Substitutions in an antibody Fv against a DUF3658 protein

The target was a bacterial DUF3658 domain-containing protein.

Target sequence: MTTSEIDDSILSVLGERWKKVARVVVEVAQRTGGTSASQSDNYETISQRIEALVGDGRLEAQGNIKNWRFSEVRRSESGHYKSSQ

Starting Fv, heavy chain (HC) and light chain (LC), each numbered sequentially: VH: EVQLVESGGGLVQPGGSLRLSCAASGFTIDDYLMHWVRQAPGKGLEWVASIRQEGGFISYADSVKGRFTISADTSKNTAYLQMNSLRAEDTAVYYCARTDPGLGNNPFYPGYAFDYWGQGTLVTVSS VL: DIQMTQSPSSLSASVGDRVTITCRASQSDDDEVAWYQQKPGKAPKLLIYSDDNLHSGVPSRFSGSRSGTDFTLTISSLQPEDFATYYCQQAESFPLTFGQGTKVEIK

In silico complex, binder last:
């Protein structure tokens, strides 16, 4: 799976409402159909893409997003894409 | 035995400040979500703020953002609510509560239910 | 923000009655709901978490259920100690929100 495909899947499960990072990771992993032999590696890959999307300004975060159970993300308002260039 | 004991309530003028304390015993607060919930006289419950010291999670209700600060001191096993720029509508009993992140079996994780509450402390904001 | 619309706002019942209280969430998400009991002058007490899980020490006459965005607290046989105000809470995502409460009174 490409970085772009993972990013699109993350964005597809998020909207304006805050959502637990742990829920995003599990939902994206289920939707992308990763192999059962590397499920924890798939979760970590998705988590790293969430971090990247927060760093790019495409997602907002509250809490430390490395702590999946006690952090939340949501889509940023339109226009944040310009600030990440 | 899990216990939460609030203190620091009282009478204060509008624009004034108070600091509430929530002393915890029977558990260490650093691994739990700690919350403040208020109830105006004769009214329902309103969530105010939450903190998890481990990991640095903090969230506020819109009605208190910029005026209230939640914090925790793990060495004293105590959570705090610093309330500044107080208004008449802040008059309420303030409860401390916790969320046990290990509570229940959820396919993704436990939710944010408040499994233990303190007795409450009254804050009155009046001229 | 998820708003919880609780109904009824009050009800009168007799000991032994079956009591049903409903909360409706404003959005169709995978929300989780908790239920609390509050007696006058006391703090709330957790009854049900994650829609239908009984908290430790809560009598089995209390139960929770869910149908879509409708969440229900049921007391199968009302006891004298159950006359109180009951609150539902959206417990899935911040900001956390409560229903307005249901007062259960002696008929």
């Amino acid at each position: 799976m490409t970085t772009s495909e993972i990013d699109d899947s993350i964005l597809s499960v998020l909207g304006e409402r805050w959502k637990k990072v742990a829920r995003v990771v599990v939902e994206v992993a289920q939707r992308t159909g990763g192999t059962s032999a590397s499920q924890s590696d798939n979760y970590e890959t998705i988590s790293q893409r969430i971090e990247a999307l927060v760093g790019d300004g495409r997602l907002e975060a509250q809490g430390n997003i490395k702590n999946w159970r006690f952090s939340e993300v949501r889509r940023s308002e339109s226009g944040h894409y310009k600030s990440s260039q | 035995e899990v216990q939460l004991v609030e203190s620091g309530g009282g009478l204060v003028q509008p624009g004034g400040s108070l600091r509430l304390s929530c002393a915890a015993s029977g558990f260490t607060i650093d691994d739990y979500l700690m919350h403040w919930v208020r109830q105006a006289p004769g009214k329902g419950l309103e969530w105010v703020a939450s903190i998890r010291q481990e990991g640095g999670f903090i969230s506020y209700a819109d009605s208190v953002k910029g005026r209230f600060t939640i914090s925790a001191d793990t060495s004293k096993n105590t959570a705090y609510l610093q309330m500044n720029s107080l208004r008449a509508e802040d008059t309420a009993v303030y409860y401390c509560a916790r969320t046990d992140p290990g509570l229940g079996n959820n396919p993704f994780y436990p939710g944010y239910a408040f499994d233990y509450w303190g007795q409450g402390t009254l804050v009155t904001v009046s001229s | 923000d998820i708003q919880m619309t609780q109904s009824p706002s009050s009800l009168s019942a007799s000991v032994g009655d079956r009591v049903t209280i409903t909360c409706r969430a404003s959005q169709s998400d995978d929300d989780e709901v908790a239920w609390y009991q509050q007696k006058p002058g006391k703090a709330p007490k957790l009854l049900i978490y994650s829609d239908d899980n009984l908290h430790s020490g809560v009598p089995s006459r209390f139960s929770g259920s869910r149908s879509g965005t409708d969440f229900t607290l049921t007391i199968s046989s009302l006891q004298p100690e159950d006359f109180a105000t009951y609150y539902c809470q959206q417990a899935e995502s911040f900001p956390l929100t409560f229903g307005q409460g249901t007062k259960v009174e002696i008929k």

All structures and outcomes described here were computed predictions, and none was measured in an experiment.

The first step was HC L33F in CDR-H1, where the leucine rested against target F70. The prediction for L33F was that binding went up sharply. The phenylalanine met the same residue, so the gain probably came from a larger, aromatic surface fitting the target ring more closely. This variant became the parent sequence, the best design so far and the basis for further substitutions.

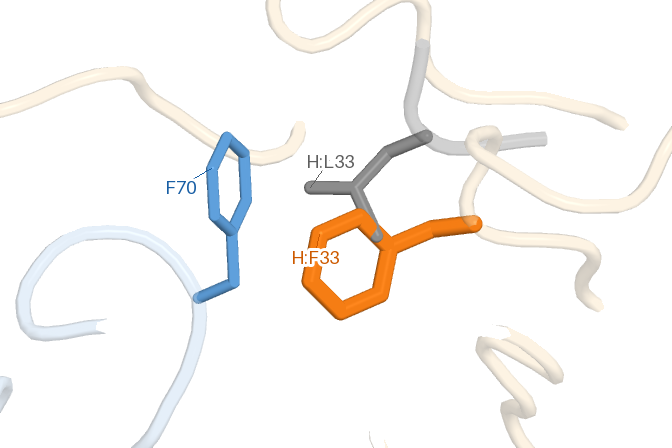
HC L33F beside target F70, with the old side chain in gray, the new one in orange and the target in blue. In every panel, a dashed line is a polar contact in that particular model; some don't hold up in repeat predictions, and the text doesn't count them.

Next came HC Y109D in CDR-H3, where the tyrosine lay against the helical target residues A22, R23 and V26. If this substitution was made, the Fv was expected to bind worse. The aspartate formed salt bridges with target K20 and R23, but the packing disappeared, as did a hydrogen bond from HC S59 to target Q62. Charge pairing apparently did not repay those losses, and Y109 stayed.

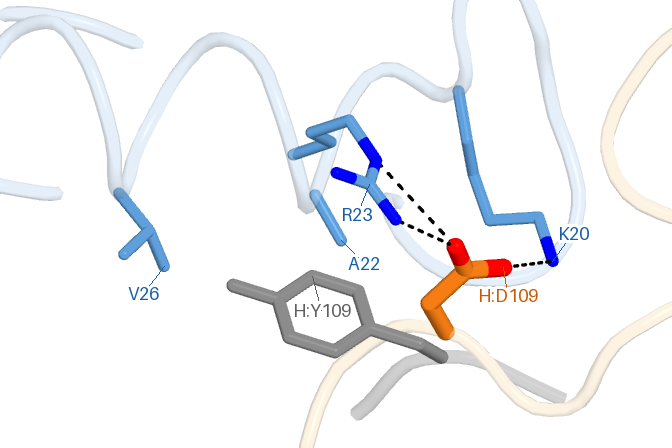
HC Y109D with target K20, A22, R23 and V26.

HC S59N changed the CDR-H2 serine that hydrogen-bonded to target Q62. Following S59N, the Fv was predicted to bind much more weakly. The asparagine still bonded to Q62, but nearby HC F57 lost its contact with target S71. The longer side chain may have displaced its neighbor, though the contacts hardly explained so large a drop. The serine was kept.

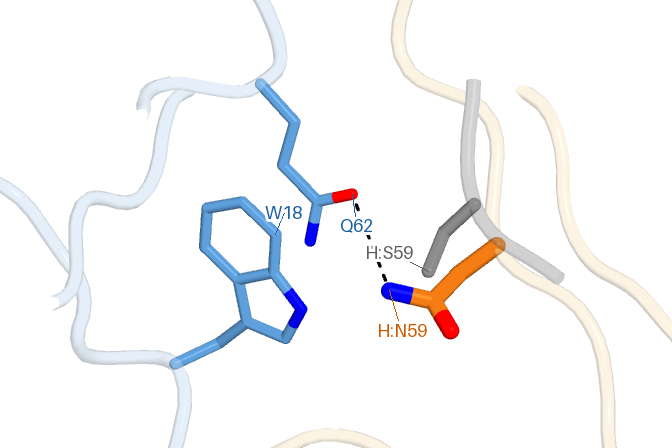
HC S59N with target W18 and Q62.

HC R52Y replaced a CDR-H2 arginine that leaned on target F70. Modelled against the target, the variant showed a loss in affinity. The tyrosine also touched F70, HC F57 joined it there, and LC Q90 gained a hydrogen bond to target R17. These contacts did not account for the decline, and the parent sequence retained R52.

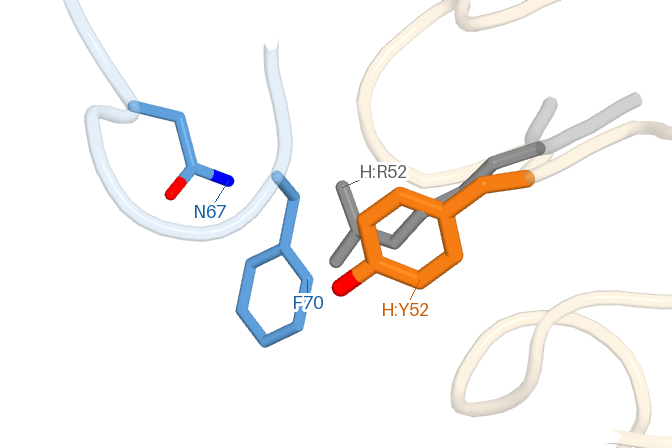
HC R52Y with target N67 and F70.

The next step, LC F94H, altered a CDR-L3 phenylalanine that sat against target E72. The prediction marked it as probably a better binder. Histidine preserved the packing and hydrogen-bonded to E72 through both backbone and side chain, while LC S93 gained a bond to the backbone of target W18. A polar ring plausibly suited the carboxylate better than a hydrocarbon ring did. F94H was carried forward.

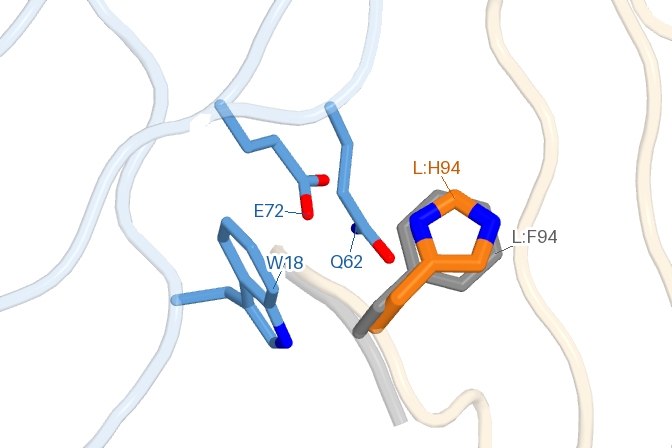
LC F94H with target W18, Q62 and E72.

HC P110D replaced a CDR-H3 proline that touched target R69 and bonded to target K20 through its backbone. Predicted binding stayed about where it was. The aspartate kept the backbone bond and lay against K20, and the HC Y109 backbone bonded to R69. However, HC F108 lost contact with target V26, and Y109 with target A22 and R23. Gains and losses seemingly cancelled, and the substitution was not adopted.

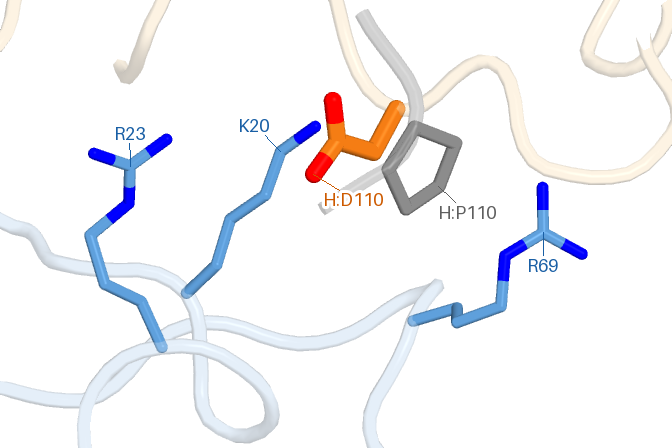
HC P110D with target K20, R23 and R69.

LC H94M exchanged the histidine that both touched and hydrogen-bonded to target E72. The computed call was that binding was essentially flat. Methionine kept the packing and the backbone bond but lacked the side-chain bond. This suggested that the earlier gain owed more to fit and backbone bonding than to histidine's polarity. H94 remained in the parent sequence.

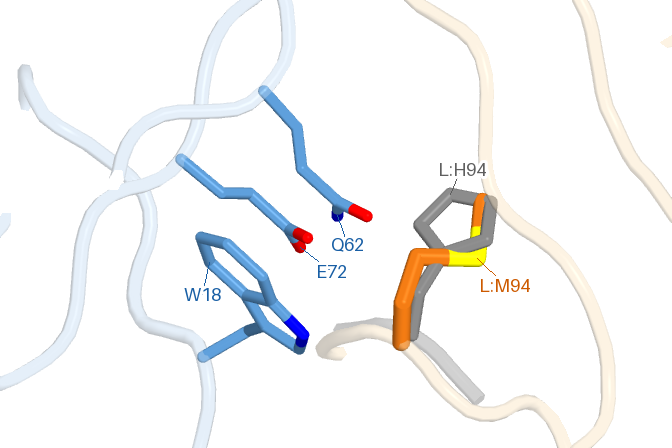
LC H94M with target W18, Q62 and E72.

One step combined HC R52K, Q53E and G56D in CDR-H2 with LC D31I in CDR-L1. R52 had rested on target F70 and G56 had grazed target G63, while the other two had no lasting contact. With these substitutions made, the Fv was expected to bind worse. HC K52 no longer held F70, HC D56 only brushed G63, and HC E53 and LC I31 found no stable partner. LC Q27 engaged target R17 and LC D30 paired with target K19, but LC S93 lost its bond to R17. Losing the F70 contact was a plausible cause, although no substitution was tested alone. All four were dropped.

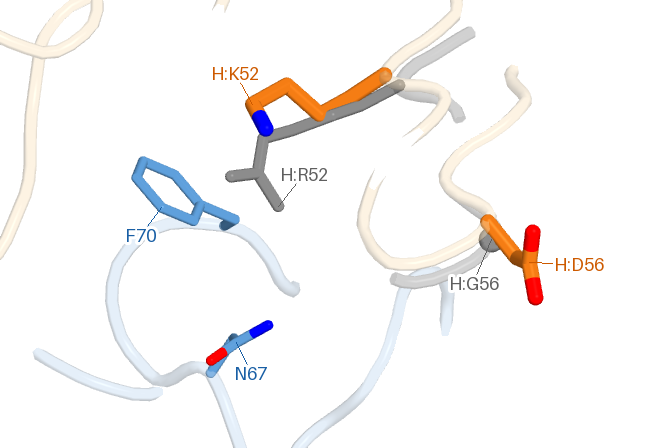
HC R52K and G56D with target N67 and F70.

Another combination joined HC R52G and Y109L with LC D31G and S93N. In the parent sequence, R52 touched target F70, Y109 covered target A22, R23 and V26, D31 had no stable partner, and S93 bonded to target R17 and the W18 backbone. Following these changes, the Fv was predicted to bind far more weakly. HC G52 left F70, HC L109 reached only R23, LC G31 skimmed R23, and LC N93 bonded to the target K20 backbone instead. HC Q53 gained contacts with target G63, N64 and F70, but HC G55, S59 and Y112 lost theirs with target N64, Q62 and K20, respectively. The damage was probably shared among several changes, and none was kept.

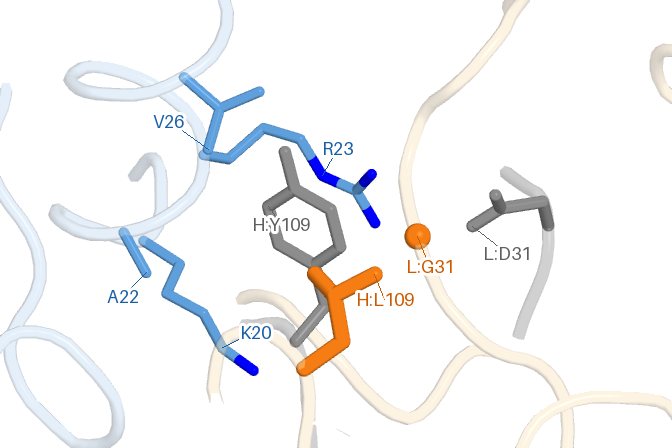
HC Y109L and LC D31G with target K20, A22, R23 and V26.

HC F57K replaced the CDR-H2 ring that spanned target Q62, G63, S71 and E72. Assessed against the target, this variant showed a large loss in predicted affinity. It could not be placed reliably on the target, so its contacts were unknown. A flexible, charged lysine presumably could not stand in for a flat ring, even with target E72 nearby. F57 stayed.

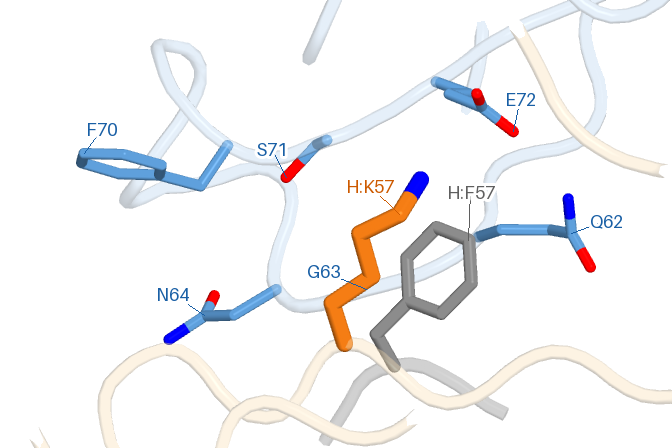
HC F57K with target Q62, G63, N64, F70, S71 and E72.

The following step made HC P101M, F108G and P110Y in CDR-H3, along with LC Q90W in CDR-L3. P101 had touched target F70 and bonded through its backbone to target R69, and F108 had covered target A22 and V26. P110 had contacted target K20 and R69, while Q90 only skirted target R17. The set was annotated as probably a better binder in the model.

HC M101 kept the F70 contact without the R69 bond, the HC G108 backbone bonded to target R23, HC Y110 kept the backbone bond to K20, and LC W90 remained marginal. LC Q27 gained a hydrogen bond to R17 and LC E32 a salt bridge to R23, while HC F57 released target S71 and HC Y109 released A22 and R23. The loop may have resettled in a way that favored polar contacts with the target's arginines, but no single substitution could be credited. All four entered the parent sequence.

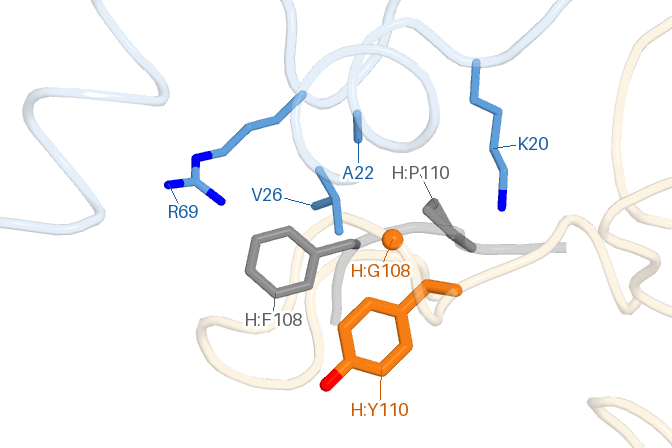
HC F108G and P110Y with target K20, A22, V26 and R69.

HC F57Y added a hydroxyl to the ring that now lay across target Q62, G63 and E72. With F57Y, predicted binding went down steeply. The tyrosine kept the packing and hydrogen-bonded to Q62 and E72, but HC S59 lost its bond to Q62. The hydroxyl may have disrupted an existing polar network, or cost more to strip of water than its bonds returned. Phenylalanine was retained.

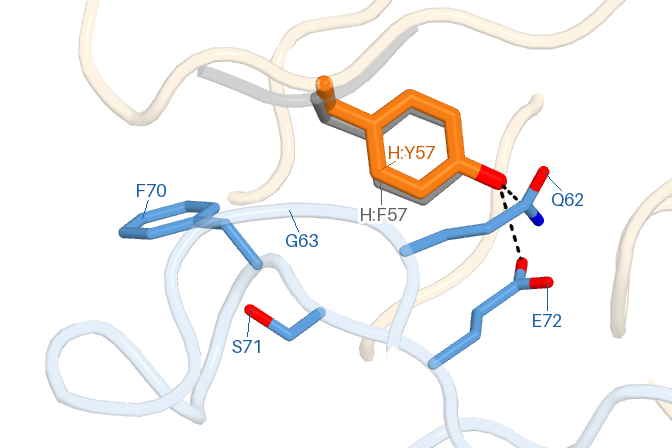
HC F57Y with target Q62, G63, F70, S71 and E72.

HC F57I, S59N and Y112L were then combined with LC D29T. F57 had covered target Q62, G63 and E72, and S59 had bonded to Q62. Y112 in CDR-H3 had lain against target K20 and E72 and bonded to the latter, and D29 in CDR-L1 had formed a salt bridge with target R17. The computed call was that binding fell sharply. No dependable complex emerged, so new contacts could not be read. S59N had already been unfavorable alone in an earlier parent sequence, but its share here was unknown. The set was discarded.

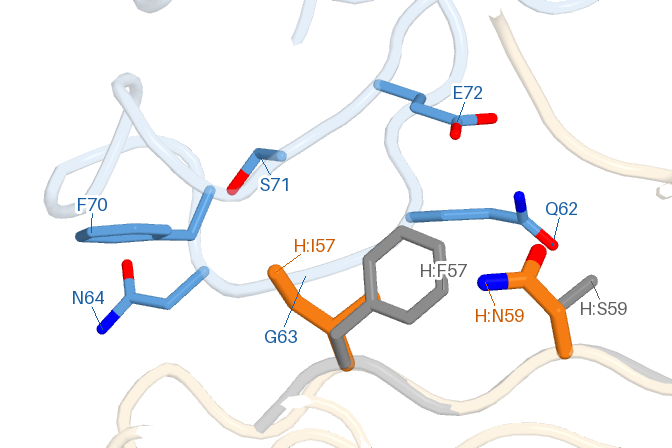
HC F57I and S59N, laid onto the parent sequence's pose, with target Q62, G63, N64, F70, S71 and E72.

HC G108N gave a side chain to the glycine whose backbone bonded to target R23. If it was made, the Fv was expected to bind about equally well. The asparagine gave up that bond and rested on target V26, apparently an even trade. The parent sequence kept glycine.

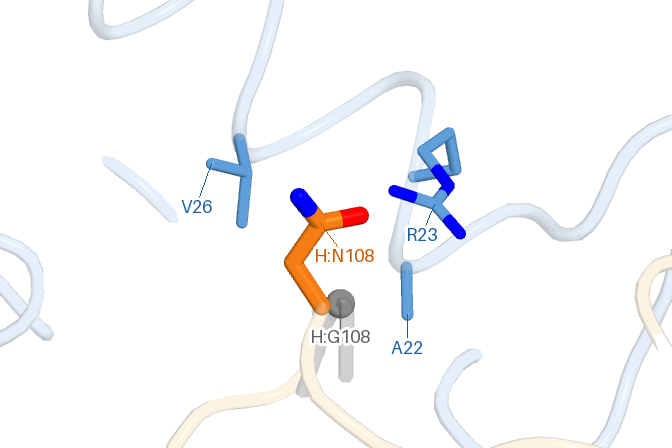
HC G108N with target A22, R23 and V26.

LC S93Y replaced the CDR-L3 serine that hydrogen-bonded to the backbone of target W18. Following S93Y, modelled binding was much weaker. The tyrosine lay against target R17 and W18 and bonded to R17, but the bond to the backbone was gone. A short side chain probably allowed a close approach that the bulky ring prevented. S93 stayed.

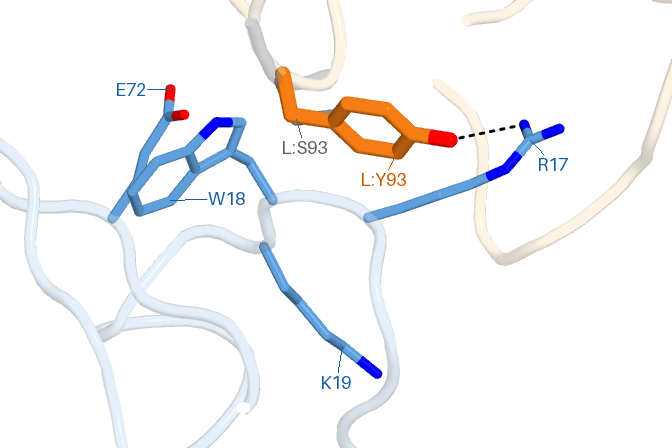
LC S93Y with target R17, W18, K19 and E72.

HC G56P changed a CDR-H2 glycine that made only glancing contact with target G63. Set against the target, the variant showed a loss in computed affinity. The proline formed a backbone-to-backbone hydrogen bond with target N64, while HC G55 exchanged its own such bond for a different one to N64. Proline's restricted geometry may have strained the loop, and it was not adopted.

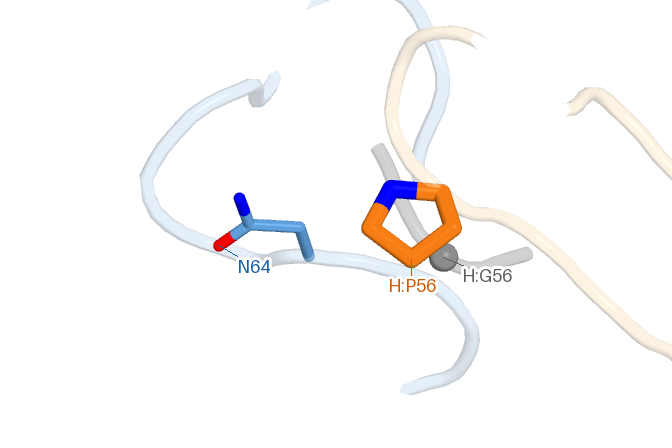
HC G56P with target N64.

The best design overall carried HC L33F, P101M, F108G and P110Y with LC Q90W and F94H. It was predicted to bind far better than the starting Fv, and its interface was modelled with confidence.

Final sequence: VH: EVQLVESGGGLVQPGGSLRLSCAASGFTIDDYFMHWVRQAPGKGLEWVASIRQEGGFISYADSVKGRFTISADTSKNTAYLQMNSLRAEDTAVYYCARTDMGLGNNPGYYGYAFDYWGQGTLVTVSS VL: DIQMTQSPSSLSASVGDRVTITCRASQSDDDEVAWYQQKPGKAPKLLIYSDDNLHSGVPSRFSGSRSGTDFTLTISSLQPEDFATYYCQWAESHPLTFGQGTKVEIK

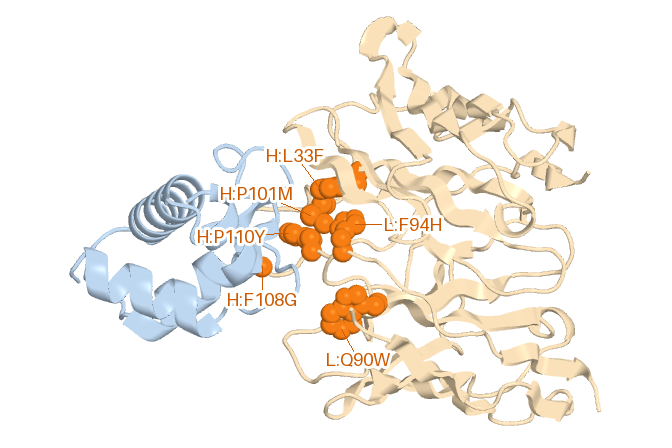
The final complex, with the target in pale blue, the Fv in pale orange and side chains that differ from the start as orange spheres.

Taken together, the predictions favored close packing around target F70, with phenylalanine at HC 33, the clearest single gain, alongside HC R52 and M101. At target Q62, G63 and N64, they favored phenylalanine at HC 57, a small serine at HC 59 and glycine at HC 56. Target E72 was met by HC Y112 and by histidine or methionine at LC 94, both of which allowed a backbone hydrogen bond, while serine suited LC 93 beside target W18. The target's basic R17, K20 and R23 were matched by acidic LC D29, E32 and E92 and by the CDR-H3 backbone, although those acids were never varied alone. HC 108 and 110 were more tolerant of change.

The predictions argued against lysine or tyrosine at HC 57, tyrosine at HC 52, proline at HC 56, aspartate at HC 109 and larger side chains at HC 59 or LC 93. They favored preserving ring packing and the serines' hydrogen bonds over adding new polar contacts at their expense.